The site on the DUF6197 family protein from Mycobacterium marinum posed a problem of mixed chemistry. Its strands presented large aromatic rings, while the adjoining helices set nonpolar side chains among charged ones. A nanobody had to cover the nonpolar surface without stranding charges away from water.

Target sequence: MSENTAADVLQALSLAREFLGRQPELPKGEAFKWINHWPCLCIVAAITAVSPTSRIRDGALDATRRALPRRFSRIEDYNDQATISEARELLQRAKDHALAVRVA

Starting nanobody: QVQLVESGGGLVQAGGSLRLSCTASGRTDGIALMAWFRQAPGKEREFLATVVGVGGLTYYMDSVKGRFTISRDKGKNTVYLQMDSLKPEDTAVYYCTALRYAPEPTPYWGQGTQVTVSS

Structure prediction before any mutation:
């Protein structure tokens, strides 16, 4: 993975985390919900919305999947049990994992 | 600043079809999603459909699912709403919105286009 691609993945994770922080709740069982005049996105949809390319989206999703608690294998399953705060913490851990991979 | 211009509204008989267009201009980098809403006289504005992100993930309200199709021109900042099997109940002003994600999430709205479905 190039240095530019890794930086872009970190930026996508940061933007998704910020996006989730502005919505009133995390949709359950679906990727999108309109609440109180604001679009509410699930974790996967938020990463998708802020990723400029499929490669960056897939890198961010992979980092997020790797940061899941061990009892979860799919981001969607975690999403359906998570609060906004927990989803933001997951994305922060995903950023930390992606940054740590660059350490020699 | 993002400008949104809707077009394609008009008069149509029940059972007919219309295709709405919405083109975003200005600072269009970072648009996370585009969506269609409508507002009938005396009613609250109603979400209809949205397209999200690079993969074109779509979502629809149940009331229009199967009759309306949202799509996006990959090479343009244009979103379409294909409306088939139109009913008088679909009469409304149709609004386009875009949500730009950077530097911070910011919603933008068009001025709307009138759709009138006669019986």
């Amino acid at each position: 993975m190039s240095e530019n691609t890794a930086a872009d993945v970190l930026q996508a994770l940061s933007l998704a985390r910020e996006f989730l922080g502005r919505q009133p709740e995390l949709p359950k069982g679906e990727a999108f919900k309109w609440i109180n005049h604001w679009p509410c996105l699930c974790i996967v949809a938020a990463i998708t919305a802020v990723s400029p390319t499929s490669r960056i989206r897939d890198g961010a999703l992979d980092a997020t999947r790797r940061a899941l608690p061990r009892r979860f294998s799919r981001i969607e399953d975690y999403n359906d049990q998570a609060t906004i705060s927990e989803a933001r913490e997951l994305l922060q851990r995903a950023k930390d994992h992606a940054l740590a991979v660059r350490v020699a | 600043q993002v400008q949104l211009v809707e077009s394609g509204g008009g008069l149509v008989q029940a059972g007919g079809s219309l295709r709405l267009s919405c083109t975003a201009s200005g600072r269009t980098d970072g648009i996370a999603l585009m969506a269609w809403f409508r507002q009938a006289p005396g009613k609250e504005r109603e979400f209809l459909a949205t397209v999200v992100g690079v993969g074109g993930l779509t979502y629809y309200m149940d009331s229009v699912k199967g009759r309306f199709t949202i799509s996006r021109d990959k090479g343009k900042n244009t979103v379409y709403l294909q409306m088939d099997s139109l009913k008088p109940e679909d009469t409304a002003v149709y609004y386009c919105t875009a949500l730009r994600y950077a530097p911070e999430p910011t919603p933008y709205w068009g001025q709307g286009t009138q759709v009138t479905v006669s019986s």

Every structure and outcome here was computed by structure prediction, and none was measured in an assay. Each mutant was compared with its parent, the best design up to that point. Numbering is sequential along each chain, and residues are the nanobody's unless assigned to the target.

In the starting model, CDR2 and the framework covered target F32 and W34, CDR1 met target P39 and A49, and CDR3 lay across target L15, F19, R22 and W38.

## Mutant 1

Upon L33→I, G55→A, Y101→L and P105→Y, the complex was predicted to form about as readily, and the parent was retained. In CDR3, L101 gave up target L15 and a hydrogen bond to the target V50 backbone, whereas Y105 gained a hydrogen bond to target E18. Target F19 lost contact with position 105 but met I33 and L101, and A55 only grazed target T48. Gains and losses may have cancelled.

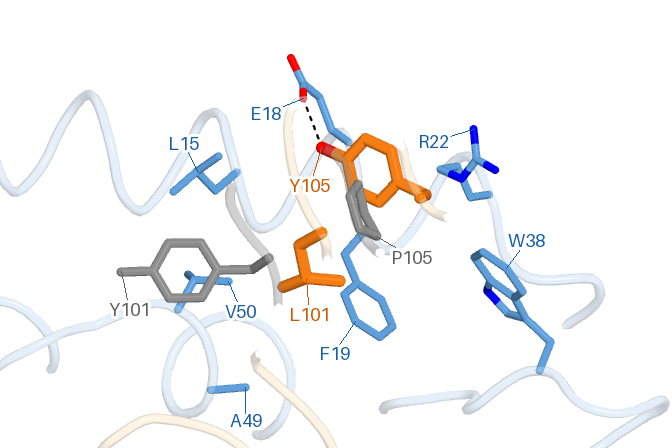
P105→Y and Y101→L near target L15, E18, F19 and V50, with old side chains gray, new ones orange and target residues blue. The close-ups each come from a single predicted structure, whose polar contacts are dashed; a bond that most other predictions lack is treated as absent in the text.

## Mutant 2

For G53→Y with Y59→V, both in CDR2, predicted binding was lower. G53 had skimmed target T48 and A49, and Y59 had rested against target A31 and F32. The mutant could not be placed reliably, so either added bulk at 53 or the missing ring at 59 may have been responsible.

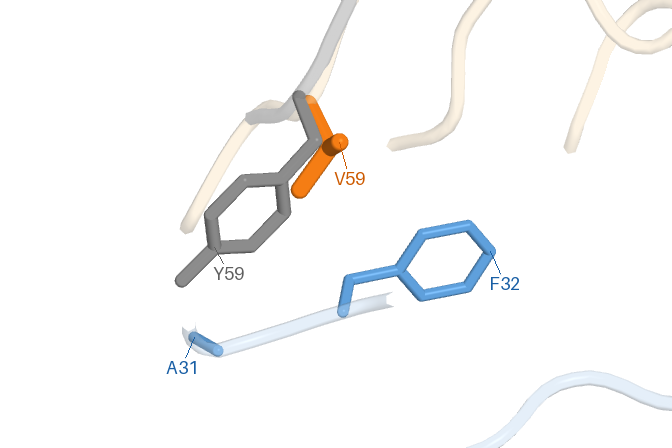
Y59→V, laid onto the parent's pose, beside target A31 and F32.

## Mutant 3

The mutant carrying G53→A and L99→R was expected to bind more weakly than the parent. L99 in CDR3 had contacted target F19 and P39, nonpolar neighbors that offer little compensation for burying a charge. Arginine was thus a plausible cause, but no dependable complex emerged and G53→A was not tested separately.

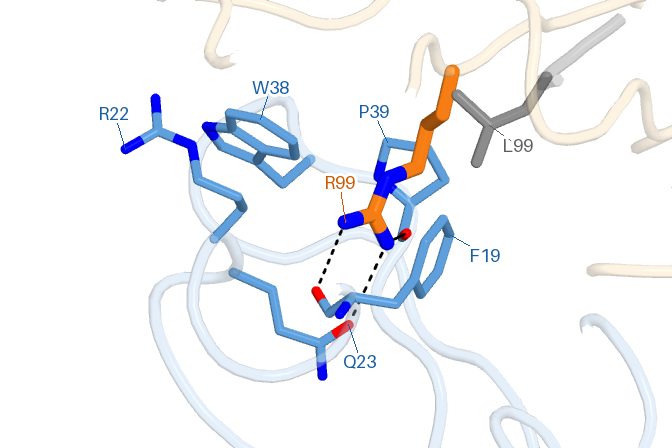
L99→R near target F19, R22, W38 and P39.

## Mutant 4

Y59→K with P103→R gave a worse predicted binder. Lysine replaced the ring lying against target A31 and F32, and arginine replaced a rigid CDR3 proline that had brushed target E18. The new binding geometry was uncertain, and the two effects could not be separated.

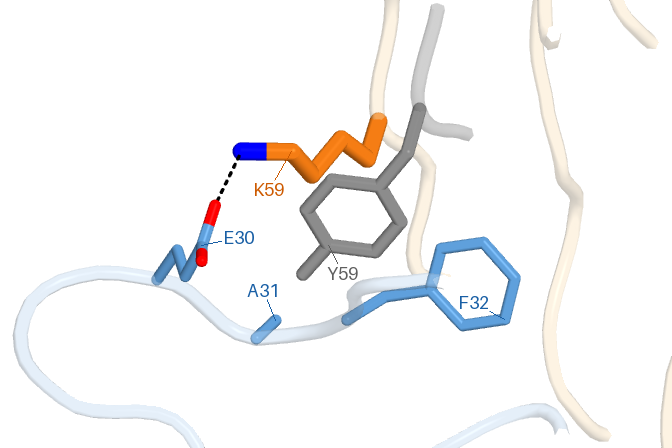
Y59→K beside target E30, A31 and F32.

## Mutant 5

In terms of predicted binding, L99→F with E104→M was an improvement, and this mutant became the parent. F99 kept target P39 and exchanged target F19 for W34. M104 lay against target R22 in place of a salt bridge, and Y101 lost its hydrogen bond to the target V50 backbone. Aromatic and aliphatic packing may have outweighed these polar losses, although neither substitution was isolated.

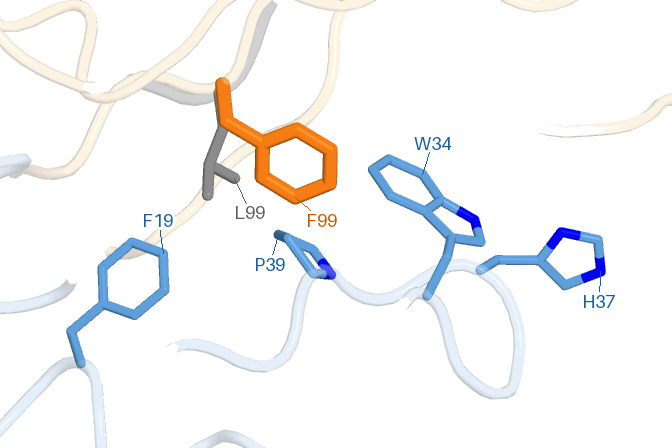
L99→F among target F19, W34, H37 and P39.

## Mutant 6

Upon M104→P and P107→E in CDR3, the complex was predicted to form less readily. Position 104 released target R22, P105 lost target F19, and E107 only grazed target W34 and H37. Y101 gained a hydrogen bond and packing with target E18, apparently too little to offset the loop's losses.

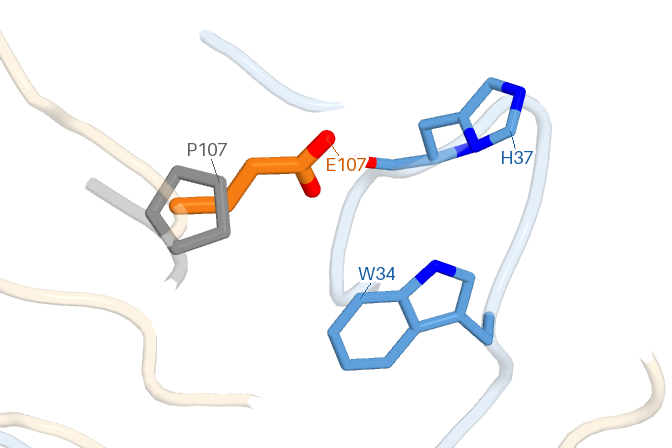
P107→E near target W34 and H37.

## Mutant 7

For A32→V, L33→F, G55→Q and F99→M together, computed binding was lower. V32 touched target A49 more loosely than alanine had, M99 traded target W34 for W38, and V54 lost target T53. F33 kept target P39, Q55 reached target R57, and Y101 hydrogen-bonded to the target L15 backbone. The lost packing may have mattered more than these additions.

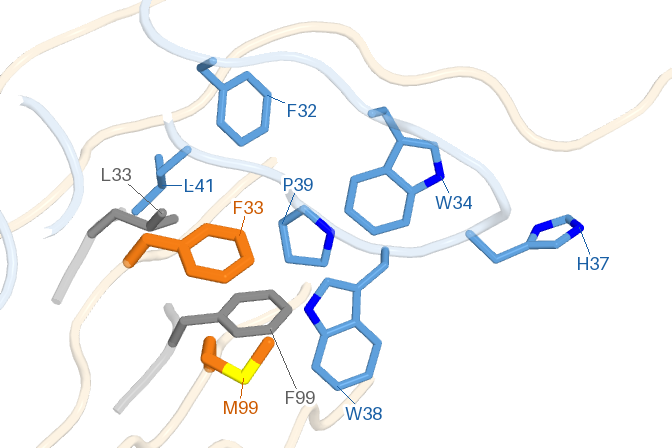
F99→M and L33→F among target F32, W34, W38 and P39.

## Mutant 8

The G30→S mutant was expected to bind more strongly than the parent, and replaced it. Neither glycine nor serine at this CDR1 position made a persistent contact with the target, so contacts did not explain the gain. Serine may have restrained the loop's backbone.

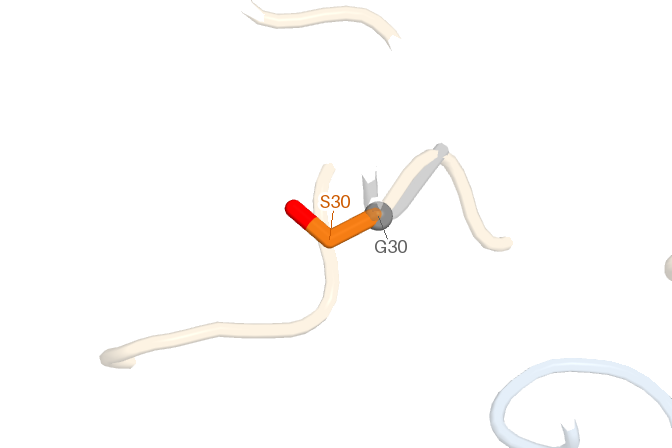
G30→S, with no target residue close enough to be drawn.

## Mutant 9

G55→L with Y101→F made a worse predicted binder. L55 reached target T53 and R57, but F101, lacking the hydroxyl, lost target L15 while keeping target F19 and V50. A32, V54 and P105 also parted from target A49, T53 and F19, respectively, suggesting a shift across all three loops.

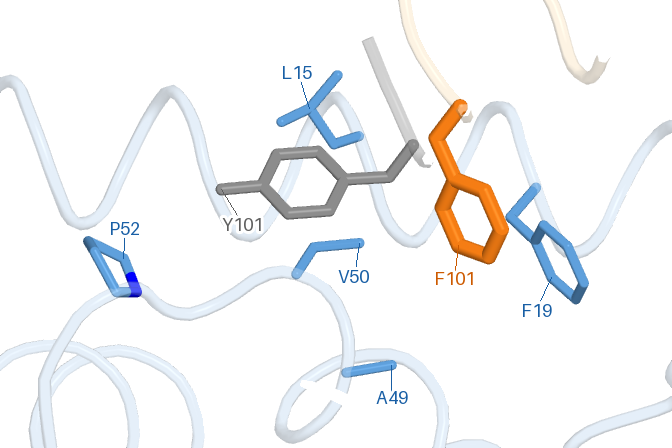
Y101→F near target L15, F19 and V50.

## Mutant 10

In terms of predicted binding, P103→R alone was a large step backward. P103 had no lasting target contact in the parent, yet the mutant could not be positioned with confidence. Because proline restricts the backbone, it may have held CDR3 in the shape its neighbors needed. The added charge may also have been unfavorable.

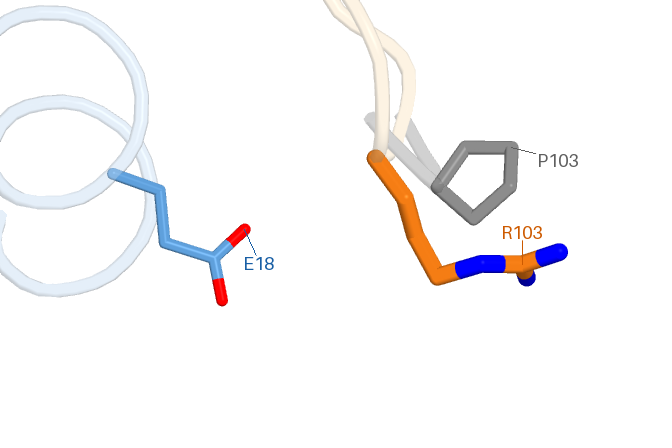
P103→R near target E18.

## Mutant 11

Upon L33→K, the complex was predicted to form far less readily. L33 in CDR1 had sat against target P39, and the mutant yielded no trustworthy arrangement. The likely cost was stripping water from a charged amine in a nonpolar part of the interface.

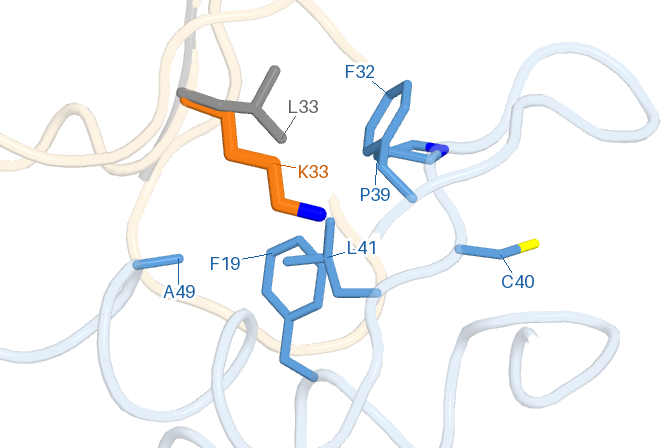
L33→K, laid onto the parent's pose, among target F19, F32, P39 and L41.

## Mutant 12

For L57→F, Y59→D, F99→L and Y101→D together, predicted binding was far lower. In the parent, L57 had met target T48, and the three aromatic residues had covered a surface including target F19, F32, W34 and W38. The mutant's contacts could not be established, but removing those rings and putting carboxylates beside nonpolar groups probably contributed.

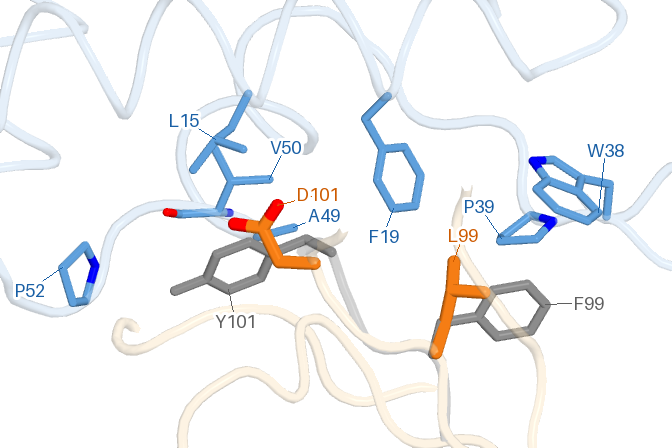
F99→L and Y101→D, laid onto the parent's pose, near target L15, F19, W38 and P39.

## Mutant 13

The A102→Y mutant was expected to bind on par with the parent, which was retained. Alanine at this CDR3 position had made no regular contact, and tyrosine reached only the edges of target Q11 and L15. M104 regained target R22, without evident net benefit.

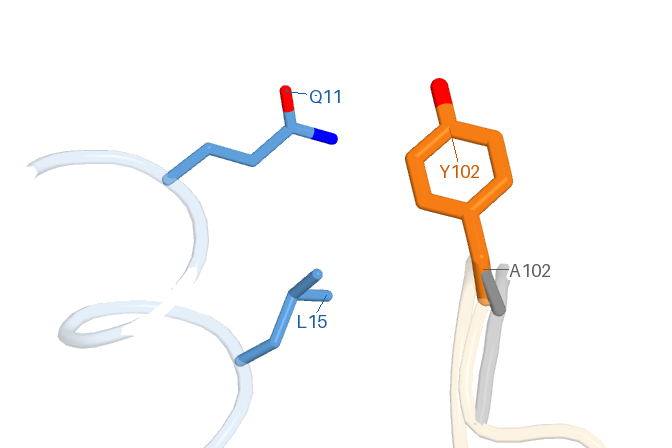
A102→Y beside target Q11 and L15.

## Mutant 14

V52→I, V54→I, L57→A and A102→Y gave a better predicted binder, and all four were carried forward. In CDR2, I52 added target F32 to its contact with target A49, and I54 extended from target P52 and T53 to S54. A57 gave up target T48, while Y102 again brushed target Q11 and L15. Since A102→Y alone had been neutral, the gain probably required the CDR2 changes, perhaps through the longer reach of isoleucine.

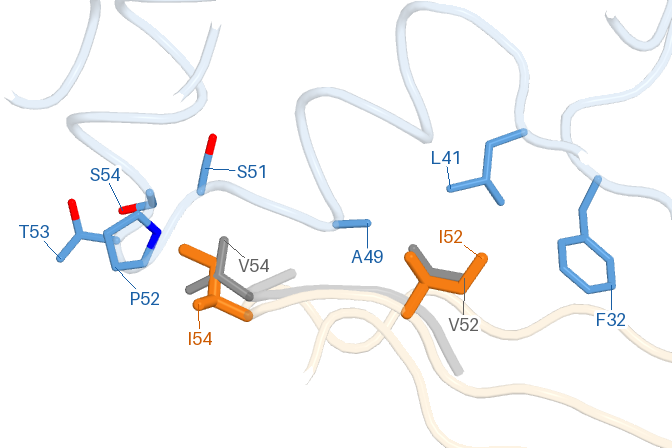
V54→I and V52→I near target F32, A49, P52, T53 and S54.

## Mutant 15

In terms of computed binding, T106→Y with P107→E was a large setback. Position 106 engaged the target neither before nor after, and E107 lost the contact that proline had made with target W38. Proline both fits well against aromatic rings and stiffens a loop, so its removal was a plausible cause, although Y106 may have contributed.

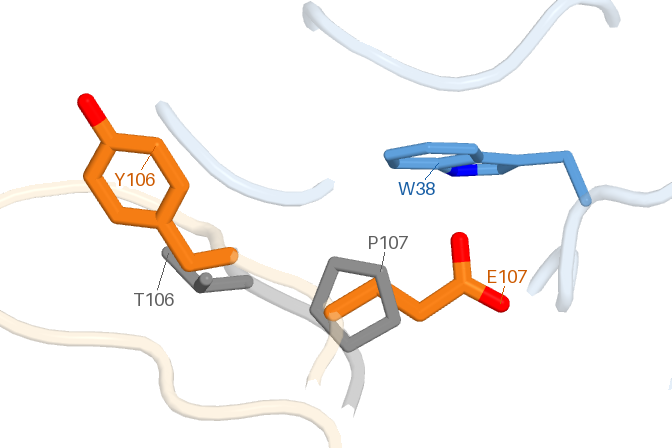
P107→E and T106→Y near target W38.

## Mutant 16

Upon G53→N, Y59→I, Y102→N and P105→S, the complex was predicted to form much less readily. G53 and Y102 had made only glancing contacts, whereas Y59 had covered target A31 and F32, and P105 target F19 and R22. Losing those two rings may have mattered most, but the mutant's placement was too uncertain to tell.

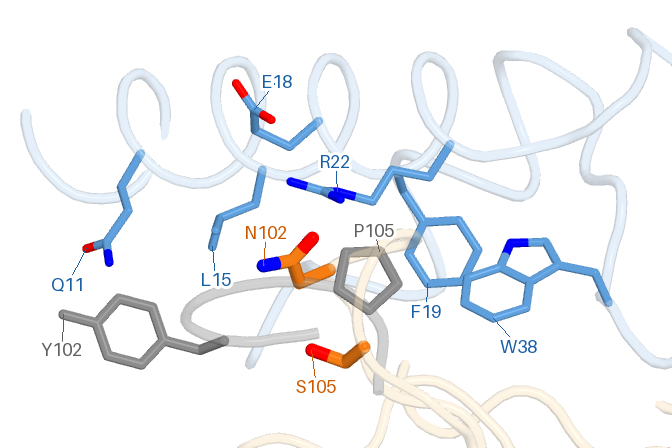
P105→S and Y102→N, laid onto the parent's pose, near target Q11, L15, F19 and R22.

## Mutant 17

For Y101→R, predicted binding was far lower. Arginine still lay against target V50 and hydrogen-bonded to its backbone, but it lost target L15 and F19. A32 also lost target F19. The hydrogen bond apparently could not replace tyrosine's coverage of this nonpolar patch.

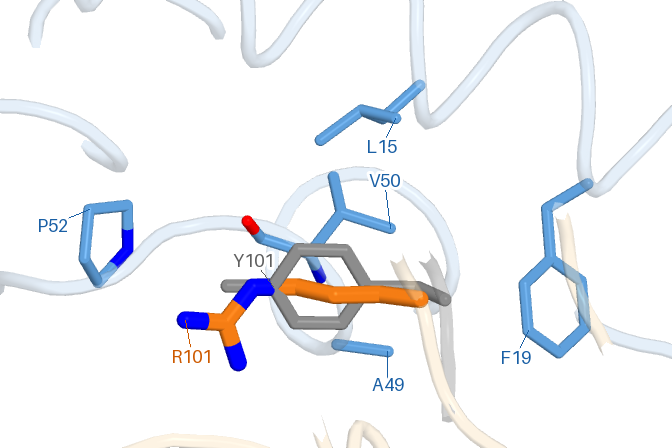
Y101→R among target L15, F19, A49 and V50.

## Mutant 18

The mutant with G53→V and I54→Q was expected to bind more strongly, and became the parent. V53 made no stable target contact, and Q54 kept target T53 while exchanging target P52 and S54 for T48. Elsewhere, F37 met target H37, T50 hydrogen-bonded to target W34, and Y102 settled against target L15. The pair may therefore have acted by reseating the nanobody.

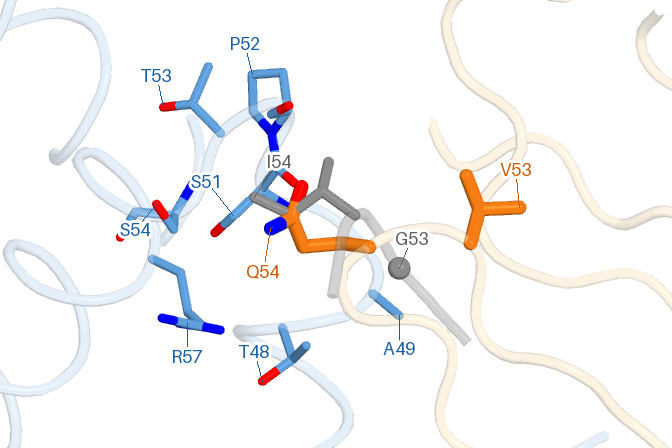
I54→Q and G53→V near target T48, P52, T53 and S54.

## Mutant 19

A32→V, T50→F, Y101→M and P105→Y made a far worse predicted binder. Phenylalanine removed the T50 hydroxyl and added bulk where threonine had touched target F32 and hydrogen-bonded to target W34. The other substitutions altered residues facing the target's helices, including target A49, L15 and F19. Without a reliable model of the complex, the loss could not be assigned to any one of them.

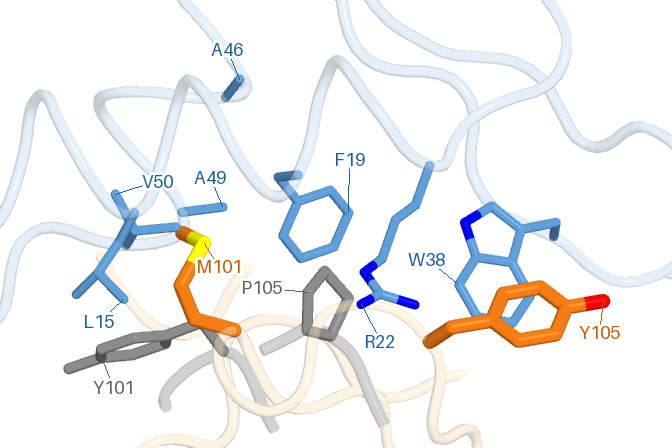
P105→Y and Y101→M, laid onto the parent's pose, near target L15, F19, R22 and V50.

## Final design and site preferences

Mutant 18 was the best design, with a confidently modelled interface and far better predicted binding than the start. It carried G30→S, V52→I, G53→V, V54→Q, L57→A, L99→F, A102→Y and E104→M.

Final sequence: QVQLVESGGGLVQAGGSLRLSCTASGRTDSIALMAWFRQAPGKEREFLATVIVQGGATYYMDSVKGRFTISRDKGKNTVYLQMDSLKPEDTAVYYCTAFRYYPMPTPYWGQGTQVTVSS

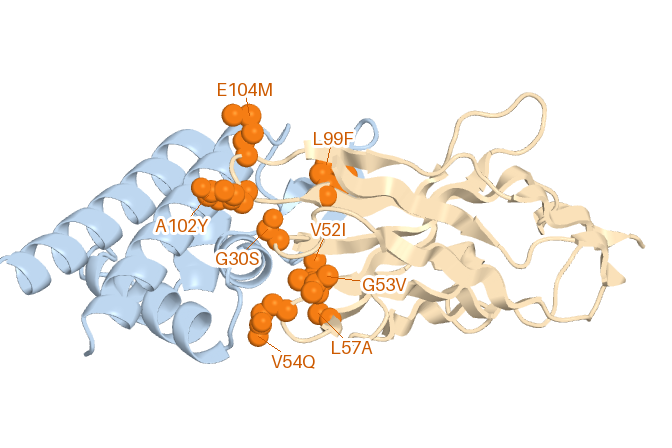
The final complex, with the target pale blue, the nanobody pale orange and side chains that differ from the start as orange spheres.

The predictions favored nonpolar and aromatic cover for the target's strands. F47, I52 and Y59 surrounded target F32, while L33, F37 and F99 met target W34, to which the small, polar T50 added a hydrogen bond. On the target's helices, they favored tyrosine at 101 against target L15, F19 and V50, with M104 and P105 beside target R22, where a salt bridge appeared dispensable. They also favored serine at 30, prolines at 103 and 107, and the V53 and Q54 pair, probably in part for loop shape.

The clearest changes to avoid were lysine at 33 and arginine at 101 or 103, each tested alone. Replacing Y59 or placing glutamate at 107 was also disfavored, though only ever tested in combination. Overall, the predictions favored keeping charges off the nonpolar patches and preserving close packing, for which a new hydrogen bond was not a dependable replacement.